# Reshaping a nanobody against a GIY-YIG nuclease family protein

A proline on a strand of the target, a GIY-YIG nuclease family protein from Alphaproteobacteria, lay ringed by the hydrophobic side chains of a designed nanobody. Every structure and binding effect described here was computed, not measured.

Target sequence: MIVFTENYTELPAVPGAYILIVDLAEKTVLTIRKFQGTVLEPGRYAYFGSARGPGGIKARCRRHLRKDKKLHWHIDHLTTRASSLGVAAYPGGNECQLASSLLADTTSEIPVPGFGSSDCKTCKSHLFRISAKTDIENIVRINDDITPKAG

Starting nanobody: QVQLVETGGGLVQAGGSLRLSCVASGGTFIILFTGWFRQAPGKERDFVAGIGNRRPKTYYQDSVKGRFTISRDNAKNTVYLQMNSLKPEDTAVYYCKAVFRPKGGPGVFYTVWGRGTLVTVSS

Co-folded model of the target and the binder:
Amino acid sequence: MIVFTENYTELPAVPGAYILIVDLAEKTVLTIRKFQGTVLEPGRYAYFGSARGPGGIKARCRRHLRKDKKLHWHIDHLTTRASSLGVAAYPGGNECQLASSLLADTTSEIPVPGFGSSDCKTCKSHLFRISAKTDIENIVRINDDITPKAG
Amino acid sequence: QVQLVETGGGLVQAGGSLRLSCVASGGTFIILFTGWFRQAPGKERDFVAGIGNRRPKTYYQDSVKGRFTISRDNAKNTVYLQMNSLKPEDTAVYYCKAVFRPKGGPGVFYTVWGRGTLVTVSS
């Protein structure tokens, strides 16, 4: 299921969810009005997003993987500064369910409450700071009681 | 090895209903996403509706919301598209698409299309 890739051509062109893994080598100050003055420490970040438009996950994440872009979305402030950036695709998935699995994990932190979650009623944030050792693939797989692997 | 077979297409009067079926077969696999796309003559293939495999999220093109319902029967490896209140502009060849991975395999995604089934909606 989870394929961490820097190559958008490997991503499926269907609707679903995705996880961006963003490594920040330096302190990053958010200049977004809503989060003005917030400082992100160096470290590894996980961002949970969805893709519903034309080209699905592939098209959306193609843009996320570009460094040379105008800052339009909040996540662009991280992806343009990333020292390392990867994508895990969840075809047909639910980004809020995936994020909720990580909320239950005691090794993750929410550096910016409300980041990327304005349309979600259940998640405090869709951006998490995680340990470099965090096995996010295993965490999200454990919390699904209707996994197709049973079949 | 994975194959999709669509059934349920046909000719129907405007305002009528059809149910399309997409049956997956061929080996041991885990389907992650199944969706319906349609192609009218001279047009590109457009997304219609889709469904995921876990606590499934459903997706609909705006023009079909409220009229079409996608559902899944895991025991039969079948995804259904219930099409109600059909309009002449729904006339198209409907294709099933699946994203899958081999059971026990790496996290590499594969995609497959069905052969399509024709839906004609007469006025």

Numbering runs sequentially along each chain, without an antibody scheme. That proline, Pro91, met the nanobody's Leu32, Phe33, Val99 and Phe109. All changes were made in the nanobody's binding loops, CDR1 to CDR3. Each mutant was built on and compared with the template, meaning the best design so far.

## 1. Phenylalanine 109 to histidine

In CDR3, Phe109 rested against the target's Pro12, Ala89 and Pro91. With histidine there, predicted recognition was far poorer than in the template. No reliable binding arrangement emerged, perhaps because a smaller, more polar ring suited this nonpolar patch badly.

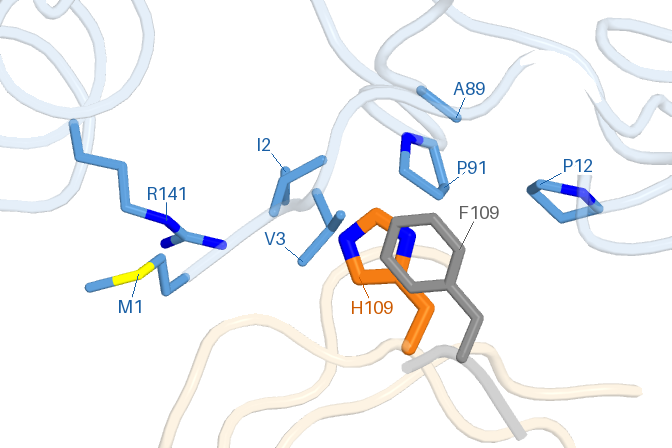
Phenylalanine 109 to histidine, with the old side chain gray, the new one orange, and target residues including Pro12, Ala89 and Pro91 blue. In every panel, a dashed line is a polar contact in that particular model; the text follows the consensus of the predictions, so the two can differ.

## 2. Phenylalanine 33 to tyrosine, arginine 55 to leucine

Phe33 in CDR1 covered the target's Val14, Pro15 and Pro91, while Arg55 in CDR2 touched the target's Gln97. Predicted binding went down sharply, and the nanobody could not be placed with confidence. Burying a hydroxyl or removing the arginine could each have been costly.

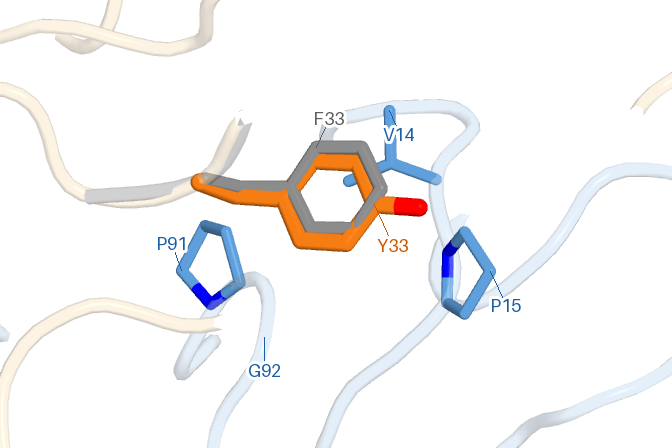
Phenylalanine 33 to tyrosine, overlaid on the template's pose, with target Val14, Pro15, Pro91 and Gly92.

## 3. Isoleucine 30 to methionine, phenylalanine 109 to valine

Ile30 in CDR1 grazed the target's Pro148, and Phe109 lay on its Pro12, Ala89 and Pro91. Per the model, the pair probably impaired recognition severely, leaving no dependable complex. Valine may have been too short to replace the ring, although the methionine could not be cleared of blame.

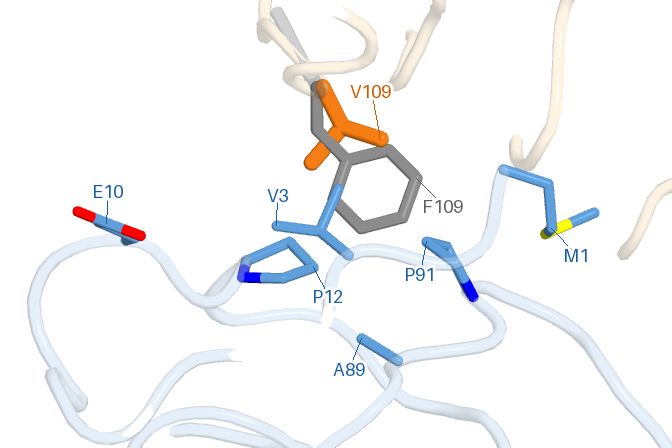
Phenylalanine 109 to valine, overlaid on the template's pose, near target Pro12, Ala89 and Pro91.

## 4. Phenylalanine 33 to methionine

This change replaced only the ring lying on the target's Val14, Pro15 and Pro91. The mutant was predicted to bind far worse, and its placement was uncertain. Since methionine is also hydrophobic, the site probably depended on shape too: a flat, rigid aromatic face stacks well against proline.

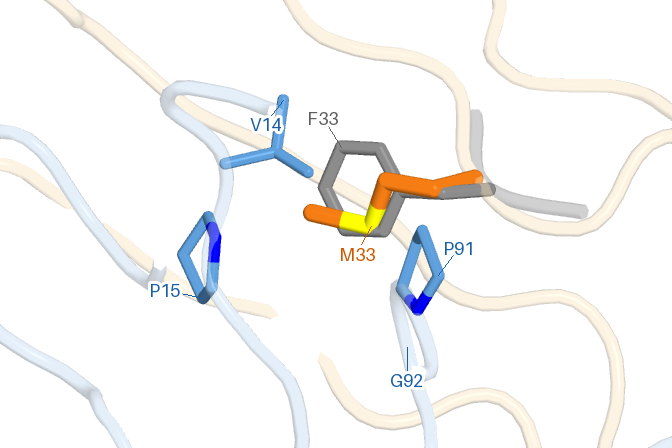
Phenylalanine 33 to methionine, with target Val14, Pro15, Pro91 and Gly92.

## 5. Isoleucine 30 to tryptophan

Ile30 only brushed the target's Pro148. The computation put the tryptophan mutant roughly on par with the template, so it was not kept. Trp30 spread over the target's Ile146, Thr147 and Pro148, and nanobody Asn77 reached target Ala150, but nanobody Val99 left target Pro12. Gains at the rim may have been cancelled by that central loss.

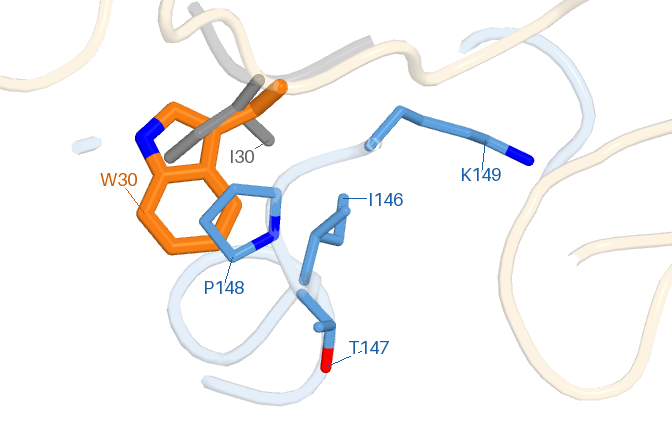
Isoleucine 30 to tryptophan, beside target Ile146 through Lys149.

## 6. Proline 56 to isoleucine, valine 108 to leucine

Neither Pro56 in CDR2 nor Val108 in CDR3 touched the target consistently. Modelled engagement waned drastically, with no trustworthy pose. Contacts did not explain this, though either residue might have supported the shape of its loop.

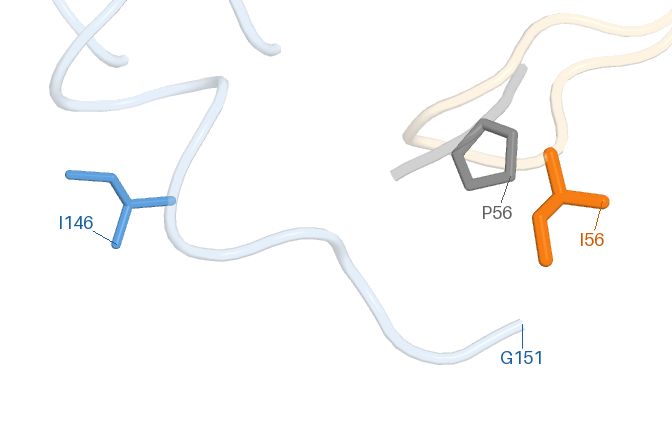
Proline 56 to isoleucine, with target Ile146 and Gly151.

## 7. Arginine 101 to isoleucine

Arg101 in CDR3 sat near another positive charge, the target's Arg141. In the isoleucine mutant, predicted recognition improved, making it the new template. Ile101 touched target Met1, nanobody Phe109 reached target Val3, and nanobody Arg54 lay against target Asp145 and hydrogen-bonded to its backbone. Relief of charge repulsion was a likely reason, perhaps helped by the added packing.

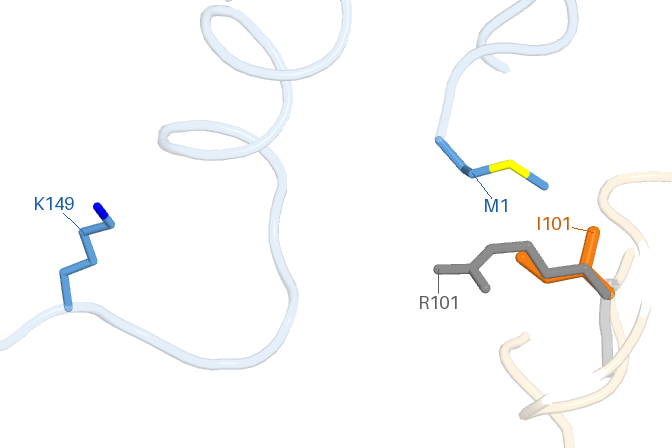
Arginine 101 to isoleucine, with target Met1 and Lys149.

## 8. Glycine 107 to methionine

Gly107 in CDR3 skimmed the target's Met1 and Val3. The mutant was predicted to bind about as well as the template, which stayed in place. Met107 found target Ile2, but nanobody Ile101 lost target Met1, and nanobody Arg54 lost its hydrogen bond to target Asp145. The exchange appeared to be even.

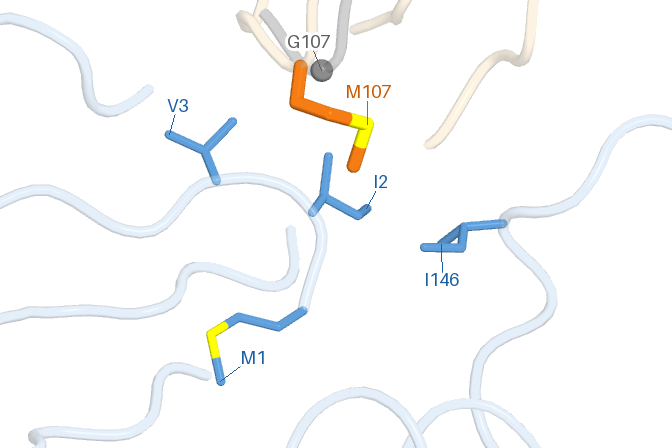
Glycine 107 to methionine, with target Met1, Ile2, Val3 and Ile146.

## 9. Phenylalanine 33 to tyrosine, tyrosine 59 to arginine

Phe33 contacted the target's Val14, Pro15, Pro91 and Gly92. Tyr59 in CDR2 lay against the target's Pro15, Gly16, Arg52 and Gly92, and hydrogen-bonded to its Gly93 backbone. The model suggested that these changes greatly impaired recognition, and it offered no convincing complex. Arginine may have been repelled by target Arg52, but Tyr33 had also appeared in the much weaker second mutant, so either change could have been responsible.

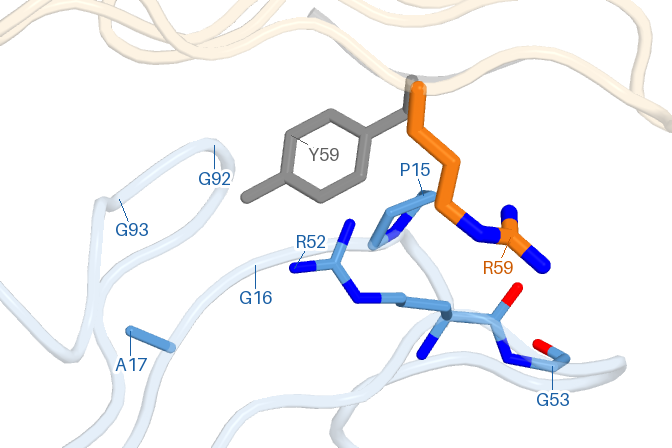
Tyrosine 59 to arginine, overlaid on the template's pose, near target Pro15, Gly16, Arg52 and Gly92.

## 10. Threonine 111 to aspartate

Thr111 in CDR3 had no lasting contact with the target. The mutant was computed to be a likely tighter binder and became the template, retaining Ile101. Asp111 made no steady contact either, and nanobody Arg54 lost its hydrogen bond to target Asp145, so contacts did not explain the gain. An effect on loop shape or overall charge was possible.

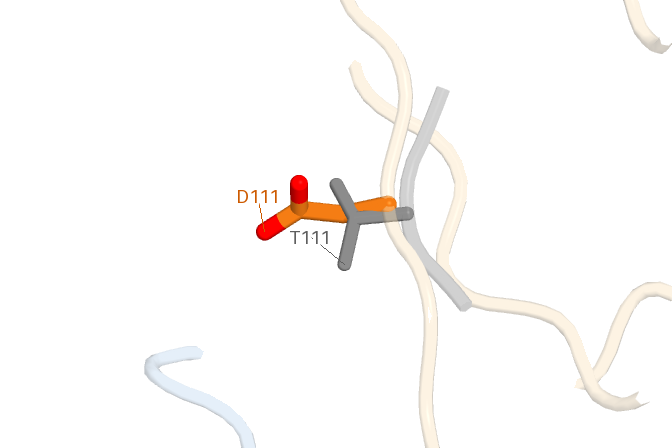
Threonine 111 to aspartate, with no target residue near enough to draw.

## 11. Glycine 52 to alanine

The nanobody's Gly52, in CDR2, lightly touched the target's Gly92. Predicted engagement waned with alanine, and the change was dropped. Ala52 pressed on target Gly92, whose backbone gained a hydrogen bond from nanobody Tyr59. However, Tyr59 lost target Gly16, and nanobody Lys57 lost target Asn94. Even one methyl group may have nudged its neighbours out of position.

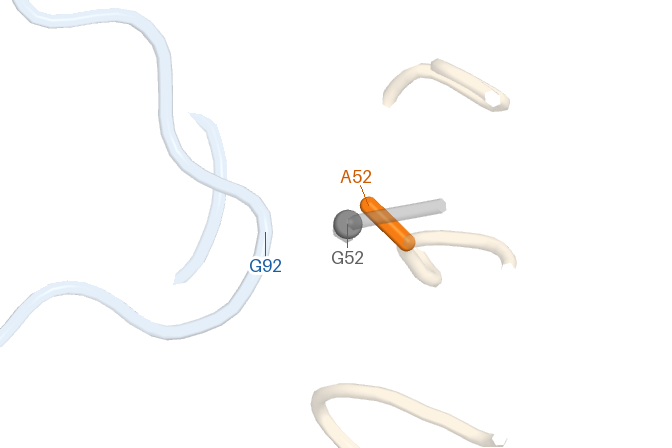
Glycine 52 to alanine, beside target Gly92.

## 12. Proline 106 to serine

Pro106 in CDR3 made glancing contact with the target's Met1. Modelled engagement persisted essentially unchanged, and the template stood. Ser106 had no steady partner, the nanobody shifted, and its Ile101 came away from target Met1. These peripheral contacts seemed to contribute little.

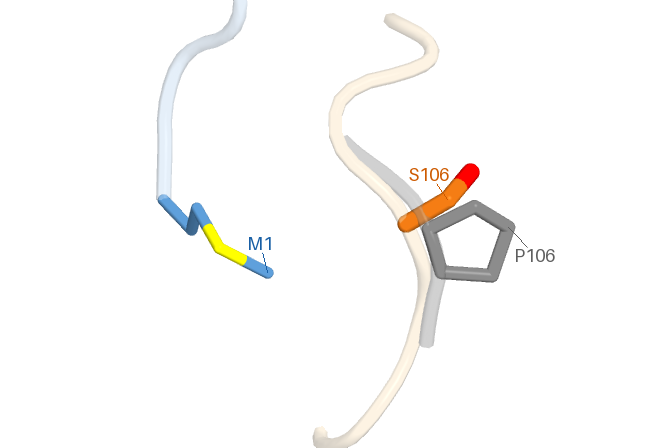
Proline 106 to serine, beside target Met1.

## 13. Glycine 52 to aspartate, arginine 54 to glutamine

In CDR2, Gly52 just reached the target's Gly92, and Arg54 leaned on the target's Asp145. Predicted recognition was far poorer than in the template, with no credible bound position. Aspartate may have crowded a tight spot, and both changes made the loop less positive near an acidic stretch of the target. Their separate effects remained unknown.

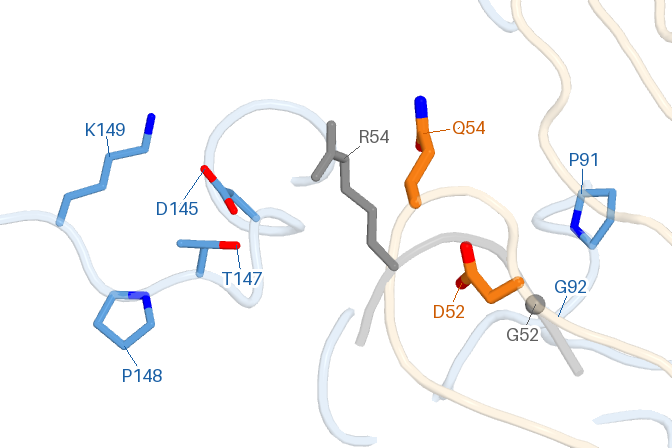
Glycine 52 to aspartate and arginine 54 to glutamine, near target Pro91, Gly92, Asp145 and Thr147.

## 14. Tyrosine 59 to phenylalanine, glycine 107 to methionine

Tyr59 touched the target's Pro15, Gly16, Arg52 and Gly92 and hydrogen-bonded to its Gly93 backbone, while Gly107 grazed target Met1 and Val3. Predicted binding went up, and both changes entered the template.

Phe59 kept the ring's contacts without the hydrogen bond, and Met107 settled on target Met1 and Val3. A hydroxyl must shed water to bond at an interface, so losing it can cost little. Met107 alone had been neutral, but on an earlier template, so the gain could have come from either change or their combination.

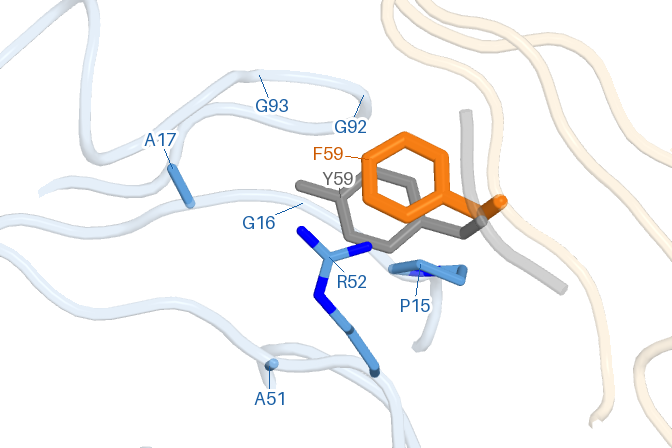
Tyrosine 59 to phenylalanine, near target Pro15, Gly16, Arg52, Gly92 and Gly93.

## 15. Glycine 52 to alanine, lysine 57 to arginine

Gly52 brushed the target's Gly92, while Lys57 in CDR2 touched target Asn94 and sat near the like-charged target Arg52. Per the model, the pair probably left recognition about the same, and it was not adopted.

Ala52 again met target Gly92. Arg57 lay along the target's Gly93 and Asn94, hydrogen-bonded to its Gln97 and Gly92 backbone, and formed a salt bridge with its Asp145. Nanobody Arg54 bonded to the backbone of target Thr147 but came against the positive target Lys149, and nanobody Leu32 lost target Pro91. The new polar contacts may have merely offset these costs and the alanine penalty seen earlier.

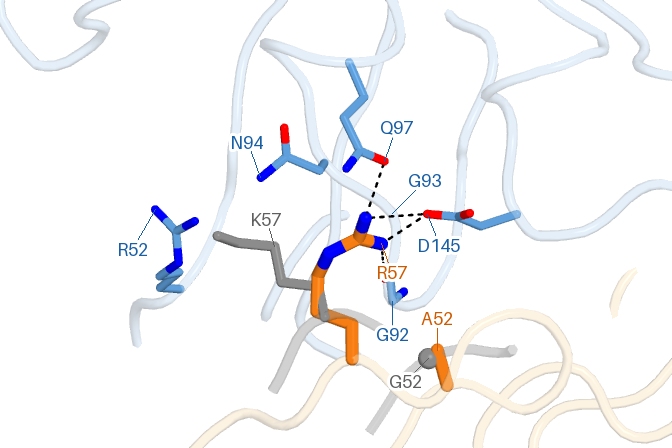
Glycine 52 to alanine and lysine 57 to arginine, near target Gly92, Asn94, Gln97 and Asp145.

## The resulting design

The best design was mutant 14, which combined arginine 101 to isoleucine, threonine 111 to aspartate, tyrosine 59 to phenylalanine and glycine 107 to methionine. It was predicted to bind far better than the starting nanobody, and its interface was modelled with moderate confidence.

Final nanobody: QVQLVETGGGLVQAGGSLRLSCVASGGTFIILFTGWFRQAPGKERDFVAGIGNRRPKTFYQDSVKGRFTISRDNAKNTVYLQMNSLKPEDTAVYYCKAVFIPKGGPMVFYDVWGRGTLVTVSS

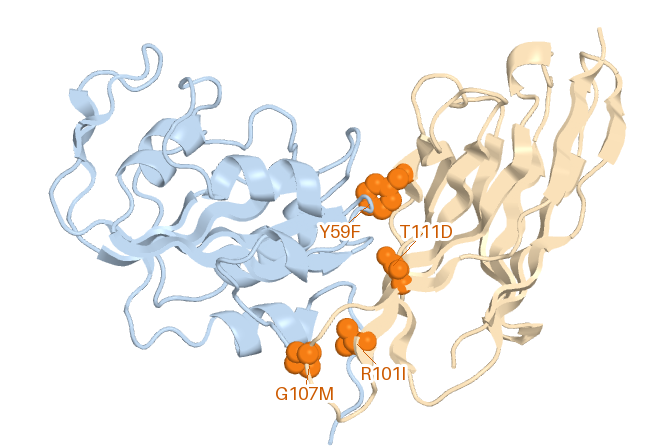
The final complex, with the target pale blue, the nanobody pale orange, and side chains that differ from the start as orange spheres.

## What this target wants from a binder

The predictions favored hydrophobic cover over the target's Pro12, Val14, Pro15 and Pro91. The nanobody's Phe33 and Phe109 appeared to carry this core, supported by Leu32, Phe47, Lys97 and Val99. They also favored an aromatic ring at nanobody position 59, where the hydroxyl was dispensable, and glycine at 52.

Around the core, the preferred nanobody had uncharged isoleucine at 101, aspartate at 111 and, together with Phe59, methionine at 107. Its Arg54 and Arg55 hydrogen-bonded to the backbone of the target's Asp144 and Asn143, respectively.

The predictions argued against replacing Phe33 or Phe109, since every mutant that did so fared far worse. They also discouraged placing positive charge near target Arg141, making CDR2 more acidic, and assuming that noncontacting residues such as Pro56 and Val108 were free to change together. New contacts brought no predicted benefit when, as with Trp30, they came at the expense of the core.